The binder, an antibody Fv, covered a largely acidic surface of helices, strands and loops on the divalent cation tolerance protein from Micrococcales, with aromatic side chains lying among the carboxylates. All structures and binding effects described here were computed, not measured.

Target: MSAPVPGHDLLEVRISAPAEHAQRLARLLVEERLAACAQVLPNMTSTFRWDGQVATELEQLILAKTHRSRFAAILERVGAEHPYDVPEILAVPIVDVSESYAAWLATEVGAATDPTDPTDTRDTTGRGDT

Starting design: VH: QVQLQESGPGLVKPSETLSLTCTVSGFSATNHNVHWVRQAPGKGLEWLGVIKSNGGTFYNTPFTSRLTISVDTSKNQFSLKLSSVTAADTAVYYCARNYRSYIDHWGQGTLVTVSS VL: EIVLTQSPDFQSVTPKEKVTITCRASQSVNSAVHWYQQKPDQSPKLLIKHTSQLMSGIPSRFSGSGSGTDFTLTINSLEAEDAATYYCQQSYSTRYTFGQGTKLEIK

Predicted structure:
């Protein structure tokens, strides 16, 4: 059982994509260690203004768990591979997280934890299934 | 309301640089990727490259050493330069607007003939 | 490079007949295939996006289907104005590619 810890620069990155691309982009993020986990939520309807017109589009949402140190690389890599003209790629801070999940996440994306941080306790039972 | 208009010289000498401009209206150059596609007389469509709204460029592999695509956002203008042209580069050249993951508007095209 | 191969290259057709044009991709492109119509001396026009989604203003006699590597454009009950060259295009890669085209003529 993991105690909650502060997020320590952990992010949830949100990416909108067409259905035919969402799974590919999620896989790319994890395989290249840009995210520890990338979840795809299907059946999203987006409403937005574009070229002076209100549009409604079906798409999917990718939720990627990562570290702030990876965000610039995510922008570059996903921006290159994304079919959209101006893709939604944004980050939301993780304010609290279970200690074992934070340790697993940081390991999978190659982010070092500060060894002097008193709240940084590592759980050796890693999680790789998300 | 969306319009793309290609312009440039219709005749280019072999070994020189083909230079085209695409002037757009009805949308901002910062909000759409723009593709260049050409069509040799009697032939099919050949994708040349894209400039993305973030300024990144991707070129069709045979053209990577000869092709430059650029944008001047203050003028809503895209440019194509193709160096070291031969008769094989004779074609109608199109600029085309991307919307999400497909091309939704095409320019009228401009014929460029490479001849001495 | 993702190569798209269309079949047939050319077809002479009678009005009101059903026409089927195929597009085969050299690798899976999921559903990222789009269809364009080009009439003589005109720019291409988008007919169908995402394999099967008909663009606004396109007659319902046009339809698309497929997934992965095999895609089809169908014209149910061809009309004379449908004489054109048809192209498939994939957007699975940032580097778009087009099929070689299928020319339809009216007998």
């Amino acid at each position: 059982m993991s105690a909650p810890v502060p997020g320590h620069d952990l992010l949830e990155v949100r990416i909108s994509a067409p259905a035919e691309h969402a799974q590919r982009l999620a896989r790319l993020l994890v395989e290249e260690r840009l995210a520890a986990c990338a979840q795809v939520l299907p059946n999203m309807t987006s409403t937005f203004r574009w070229d002076g017109q209100v549009a409604t589009e079906l798409e999917q949402l990718i939720l990627a768990k990562t570290h702030r140190s990876r965000f610039a690389a995510i922008l570059e890599r996903v921006g290159a591979e994304h079919p959209y003209d101006v893709p939604e790629i944004l980050a939301v801070p993780i304010v609290d997280v279970s200690e074992s999940y934070a340790a697993w996440l940081a390991t999978e994306v190659g982010a070092a934890t500060d060894p002097t941080d008193p709240t940084d306790t590592r759980d050796t039972t890693g999680r790789g299934d998300t | 309301q969306v319009q793309l208009q290609e312009s440039g010289p219709g005749l280019v000498k072999p070994s020189e640089t083909l230079s085209l401009t695409c002037t757009v209206s009805g949308f901002s150059a910062t909000n759409h990727n723009v593709h260049w596609v050409r069509q040799a007389p009697g032939k099919g469509l050949e994708w040349l490259g894209v400039i993305k709204s973030n300024g990144g460029t991707f070129y069709n592999t045979p053209f990577t050493s000869r092709l430059t695509i650029s944008v001047d956002t203050s003028k809503n203008q895209f440019s194509l330069k193709l160096s070291s042209v031969t008769a094989a580069d004779t074609a109608v050249y199109y600029c085309a607007r991307n919307y999400r993951s497909y091309i939704d508007h095409w320019g009228q095209g401009t014929l460029v003939t490479v001849s001495s | 490079e993702i190569v798209l191969t269309q079949s047939p290259d050319f077809q002479s057709v009678t009005p009101k007949e059903k026409v089927t044009i195929t597009c085969r991709a050299s690798q899976s492109v999921n559903s990222a295939v789009h269809w364009y119509q080009q009439k003589p001396d005109q720019s291409p026009k988008l007919l169908i996006k995402h394999t099967s989604q008909l663009m606004s203003g396109i007659p319902s006699r046009f339809s698309g289907s497929g997934s992965g590597t095999d895609f089809t454009l169908t014209i149910n009950s061809l009309e004379a104005e449908d004489a054109a060259t048809y192209y498939c295009q994939q957007s699975y890669s940032t580097r778009y590619t087009f099929g070689q085209g299928t020319k339809l003529e009216i007998k």

Binder residues are marked HC (heavy chain) or LC (light chain) and numbered sequentially along each chain; unmarked residues belong to the target. Each trial was compared with the template, the best design up to that point.

## Trial 1

HC N31R replaced a residue resting on Trp50. HC R100Y replaced an arginine that lay against Phe48, Glu57 and Tyr84 and formed a salt bridge with Glu59. Compared with the template, the pair produced looser predicted binding and was dropped. The variant could not be placed reliably on the target, so no contacts explained the loss.

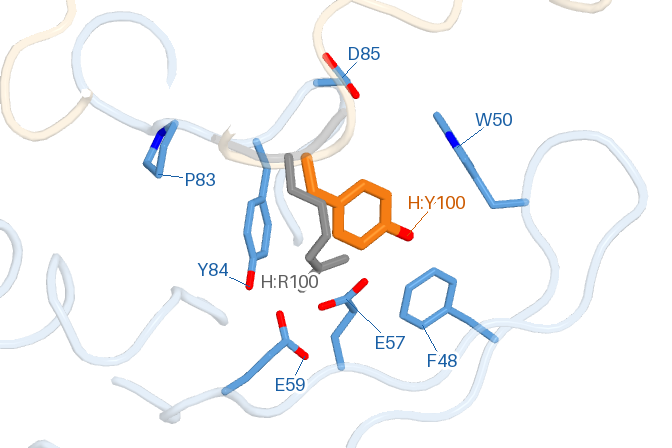
HC R100Y near Phe48, Glu57, Glu59 and Tyr84, with the old side chain gray, the new one orange and target residues blue. Throughout, dashed lines are the polar contacts of just the one model drawn; the description keeps to bonds found in a majority of the models.

## Trial 2

HC S101G removed a side chain touching Pro83, while LC S91D changed a serine whose backbone hydrogen-bonded to His21. By the model's reckoning, the variant was a stronger binder, and it became the template.

HC Gly101 made a backbone-to-backbone hydrogen bond with Pro83, and HC Asn98 also reached that backbone, suggesting that glycine allowed a closer approach. LC Asp91 added a hydrogen bond to His21, despite sitting near the like-charged Glu20. Either replacement could have been responsible.

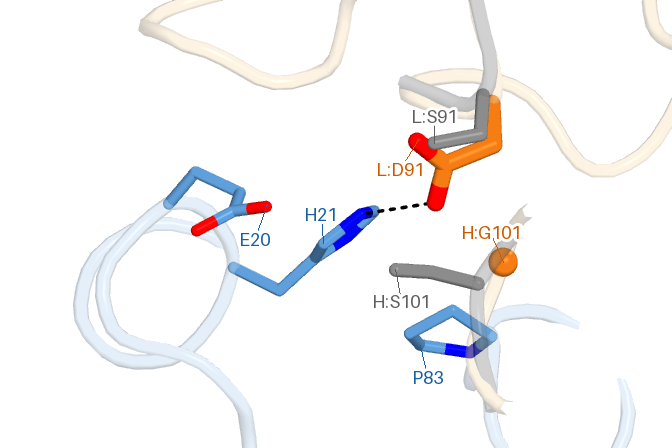
LC S91D and HC S101G with Glu20, His21 and Pro83.

## Trial 3

HC N98Q lengthened a residue bonded to Asp85 and the Pro83 backbone; LC Y92Q took a ring off Arg24. Their computed effect was to reduce binding sharply, and the template stood. HC Gln98 lost Asp85, LC Gln92 only grazed the target, and HC His32 let go of Asp51. Both the shorter amide and the aromatic packing may have mattered.

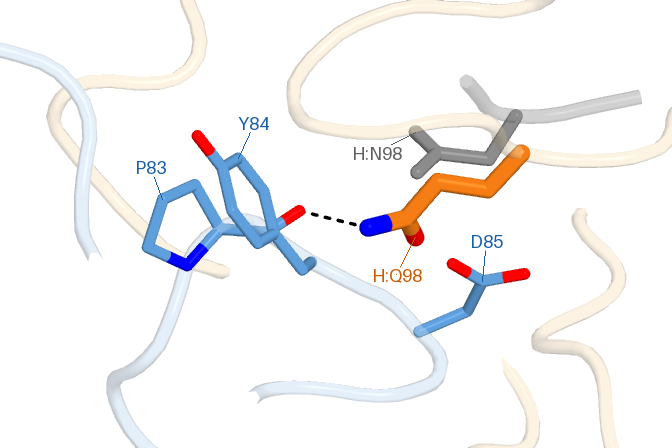
HC N98Q beside Pro83, Tyr84 and Asp85.

## Trial 4

HC T30I altered a position without lasting contact, and HC N33H one that held Asp85 through packing and a backbone hydrogen bond. On this prediction, the pair made binding weaker, so neither was kept. HC Ile30 found no partner. HC His33 added a bond to the Tyr84 backbone, but HC Lys52 lost its bond to His82, perhaps because the larger ring shifted its neighbours.

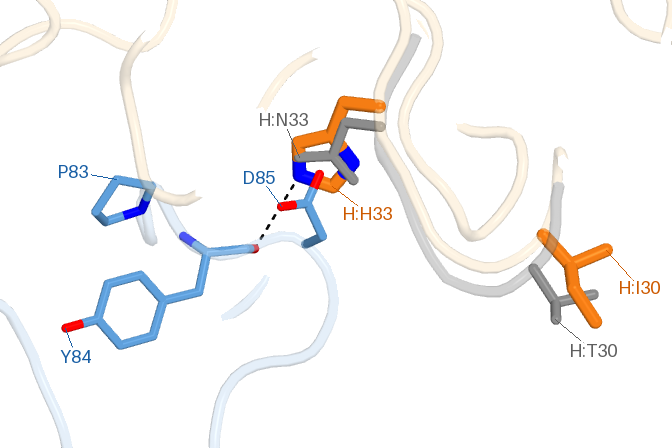
HC N33H and HC T30I with Pro83, Tyr84 and Asp85.

## Trial 5

HC Y99K replaced a tyrosine lying on Trp50 and hydrogen-bonded to Glu57; LC Y92D replaced the one against Arg24. The prediction: a much worse binder, which was discarded. No dependable binding geometry emerged, leaving the loss of two aromatic contacts as only a plausible cause.

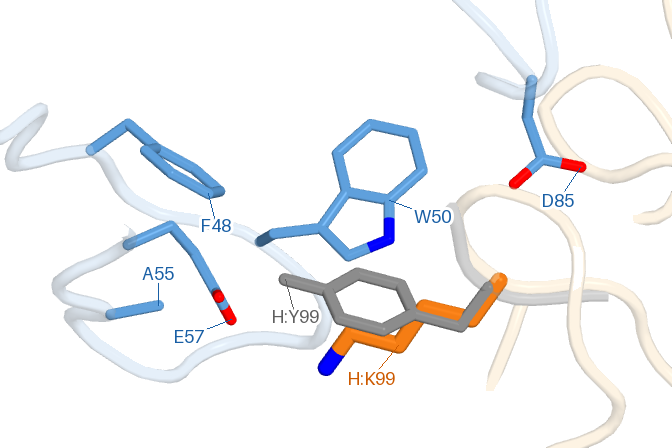
HC Y99K near Phe48, Trp50 and Glu57.

## Trial 6

HC Y99H changed the same tyrosine at Trp50 and Glu57, and LC D91N neutralized the aspartate bonded to His21. Predicted affinity was roughly maintained, and the template was unchanged. HC His99 gave up Glu57 but packed against and hydrogen-bonded to Trp50, so a smaller ring apparently sufficed. LC Asn91 shed both the charge conflict with Glu20 and one bond to His21, possibly an even trade.

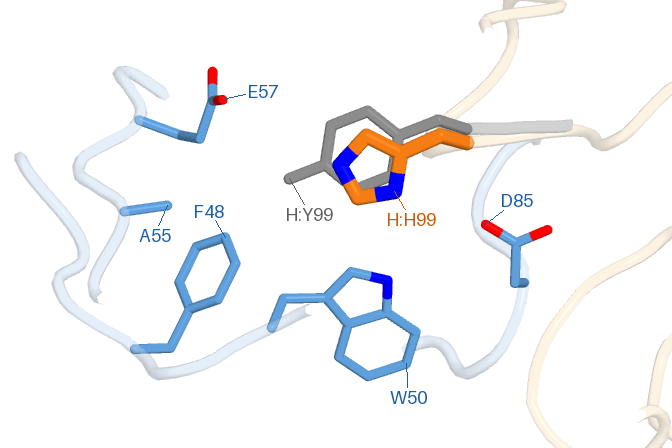
HC Y99H near Phe48, Trp50 and Glu57.

## Trial 7

HC H32R replaced a histidine hydrogen-bonded to Trp50 and Asp51, and LC S31T a serine that merely brushed Glu20. Together they produced tighter modelled binding and entered the template.

HC Arg32 stayed against Trp50 and formed salt bridges with Asp51 and Asp85, while LC Thr31 hydrogen-bonded to Glu20. A long cation seemed well suited to this acidic patch, and the combined gains probably outweighed two hydrogen bonds to Asp85 lost elsewhere.

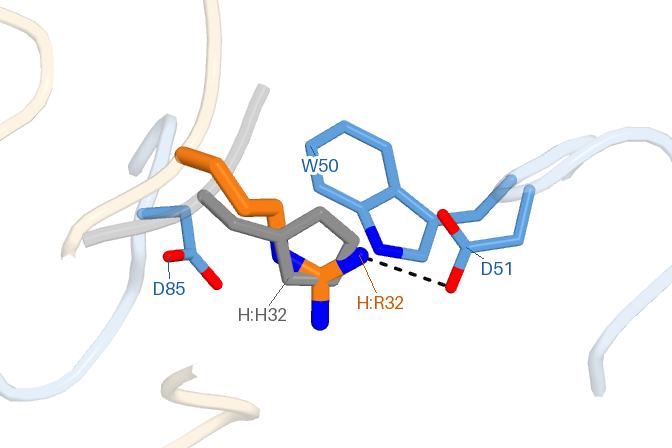
HC H32R among Trp50, Asp51 and Asp85.

## Trial 8

HC R32K exchanged the cation bridging Asp51 and Asp85, and LC A32W enlarged a residue resting on Glu20. The model rated the variant a far weaker binder, and it was set aside. HC Lys32 kept Trp50 but neither salt bridge, so charge alone seemed insufficient. LC Trp32 reached Pro18 and His21, and its bulk may explain why LC His50 lost Glu20.

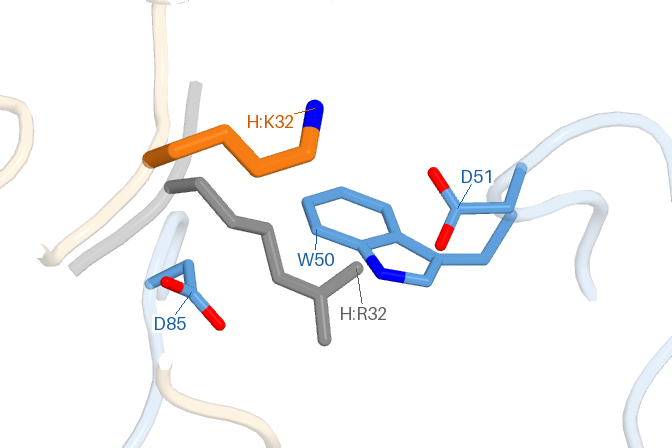
HC R32K among Trp50, Asp51 and Asp85.

## Trial 9

HC N33H, at the Asp85 contact, was paired with HC G101V, at the backbone bond to Pro83. The predicted effect was to reduce binding, and the template stayed. HC His33 gained bonds to the Pro83 and Tyr84 backbones. HC Val101 touched Pro18 and Pro83, but both it and HC Asn98 lacked the earlier bonds to Pro83, which suggested crowding along this loop.

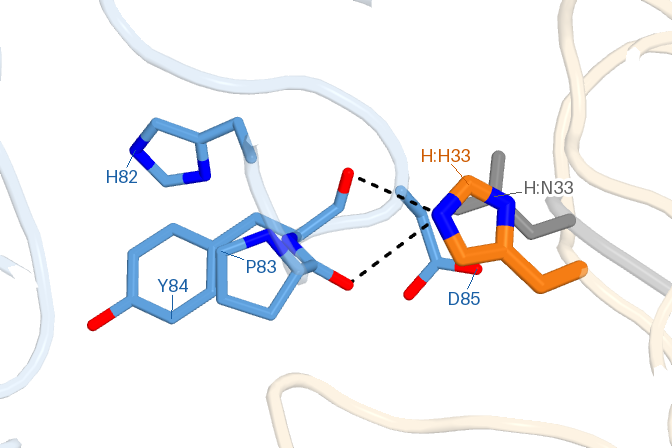
HC N33H beside His82, Pro83, Tyr84 and Asp85.

## Trial 10

HC G56L and HC Y102T changed two positions with no persistent target contact. On this prediction they made binding stronger, and both were carried forward.

HC Leu56 and HC Lys52 now packed against Ala80, plausibly burying more nonpolar surface. HC Asn54 took over the bond to the Gly79 backbone from HC Lys52, and HC Asn98 regained Asp85. HC Thr102 stayed out of contact, though an indirect contribution remained possible.

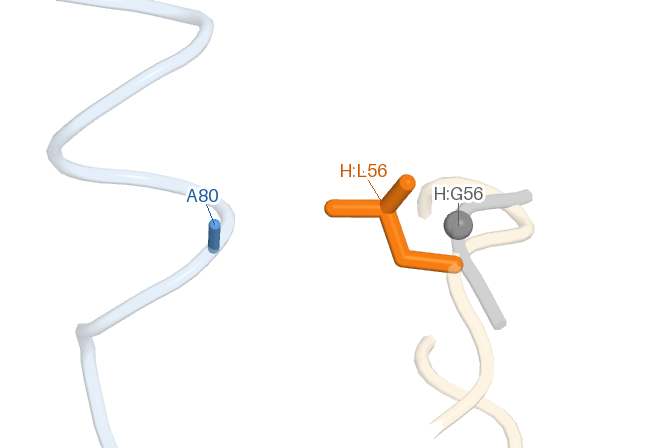
HC G56L next to Ala80.

## Trial 11

HC R32G removed the side chain that lay on Trp50 and Asp85 and paired with Asp51; HC N33Q extended its neighbour on Asp85. The computed result: a worse binder, not retained. HC Gly32 scarcely reached the target, and a new bond from HC Gln33 to the Tyr84 backbone apparently could not offset the lost packing and salt bridge.

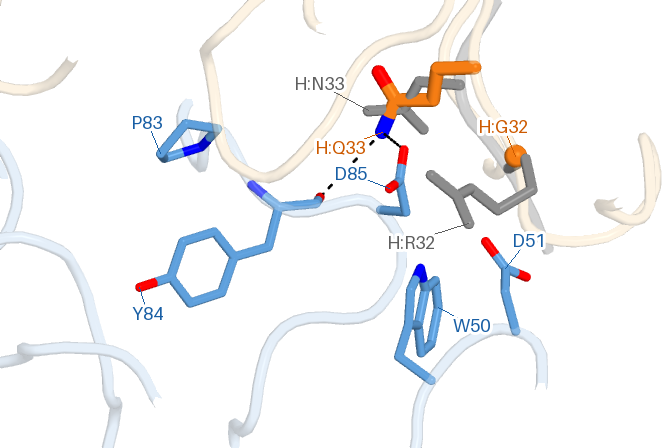
HC N33Q and HC R32G with Trp50, Asp51, Tyr84 and Asp85.

## Trial 12

HC R97K and HC R100Q replaced arginines salt-bridged to Asp51 and Glu59, respectively. Modelled affinity held about level, and the template remained. HC Lys97 preserved its bridge. HC Gln100 still lay against Glu57 and Tyr84 but lost Phe48 and Glu59, suggesting that the Glu59 bridge was dispensable here.

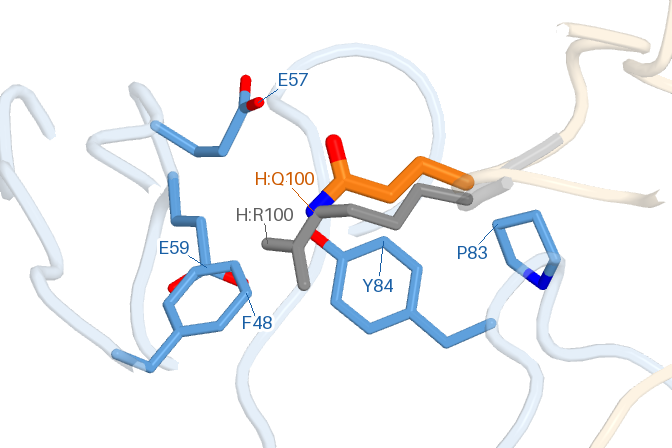
HC R100Q near Phe48, Glu57, Glu59 and Tyr84.

## Trial 13

HC R100Y, at the Glu59 bridge, came with LC H50I, which replaced a histidine touching Pro18 and hydrogen-bonded to Glu20. They produced much looser predicted binding than the template and were rejected.

HC Tyr100 kept the packing without the polar bonds, LC Ile50 could not hydrogen-bond to Glu20, and HC Tyr99 lost its packing against Trp50 and Glu57. Since glutamine had been tolerated at HC 100, the ring's bulk or the missing Glu20 bond seemed likelier causes than lost charge.

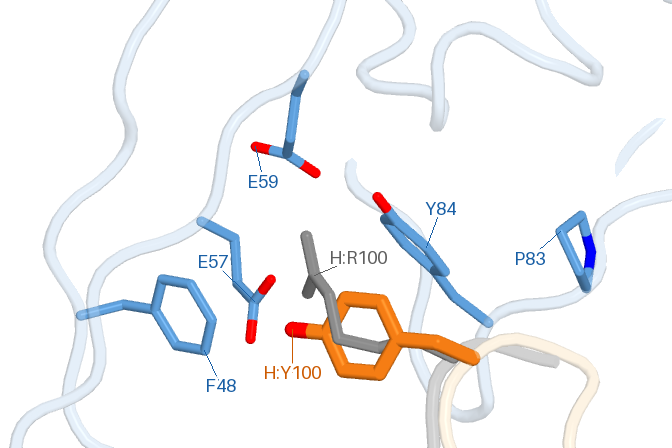
HC R100Y near Phe48, Glu57, Glu59 and Tyr84.

## Trial 14

HC Y99K removed the ring on Trp50 and Glu57, and LC T94R replaced a threonine lying against Glu81. By the model's reckoning this was a weaker binder, and the template stood. HC Lys99 only skimmed Asp85. LC Arg94 formed a salt bridge with Glu81 but approached the like-charged Arg77, so its gain probably fell short of the lost aromatic contact.

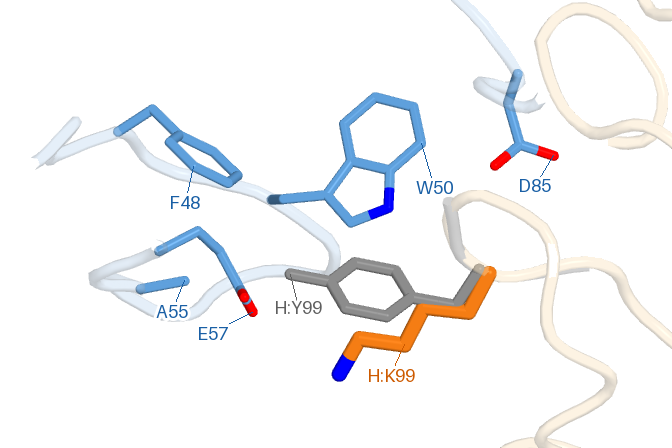
HC Y99K near Trp50, Glu57 and Asp85.

## Trial 15

HC N33F changed the asparagine holding Asp85, and LC A32S the alanine on Glu20. Predicted affinity decreased greatly, and neither was adopted. LC Ser32 packed as before. HC Phe33 still touched Asp85, but it and HC Ser53 both lost their hydrogen bonds to that residue, again suggesting limited room.

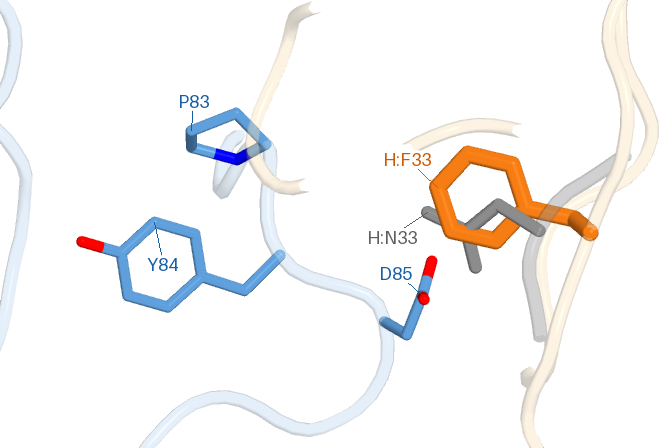
HC N33F beside Pro83, Tyr84 and Asp85.

## Final design

The best design was the template from trial 10, carrying HC H32R, G56L, S101G and Y102T with LC S31T and S91D. It was predicted to bind far better than the starting design, with a confidently modelled interface.

Final sequence: VH: QVQLQESGPGLVKPSETLSLTCTVSGFSATNRNVHWVRQAPGKGLEWLGVIKSNGLTFYNTPFTSRLTISVDTSKNQFSLKLSSVTAADTAVYYCARNYRGTIDHWGQGTLVTVSS VL: EIVLTQSPDFQSVTPKEKVTITCRASQSVNTAVHWYQQKPDQSPKLLIKHTSQLMSGIPSRFSGSGSGTDFTLTINSLEAEDAATYYCQQDYSTRYTFGQGTKLEIK

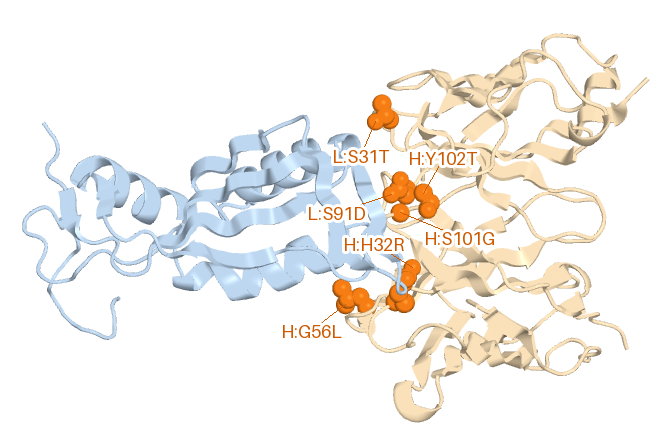
The final complex, with the target pale blue, the binder pale orange and side chains that differ from the start as orange spheres.

## What the target favored

Replacements came in pairs, so preferences at single positions remained inferences. Around Trp50 and Asp51, the predictions favored arginine at HC 32, an aromatic ring at HC 99 and either arginine or lysine at HC 97. Along Pro83 to Asp85, they favored compact hydrogen-bonding residues: asparagine at HC 33 and HC 98, and glycine at HC 101. Leucine at HC 56 suited Ala80, and HC 100 accepted arginine or glutamine. Near Glu20 and Arg24, the preferred designs had hydrogen-bond donors at LC 31 and LC 50, alanine at LC 32, aspartate or asparagine at LC 91 and tyrosine at LC 92.

The predictions disfavored extra bulk at HC 33, HC 98, HC 101 and LC 32, lysine at HC 32 or HC 99, and tyrosine at HC 100. Even on this acidic surface, added positive charge appeared useful only where it reached a carboxylate and the surrounding packing survived.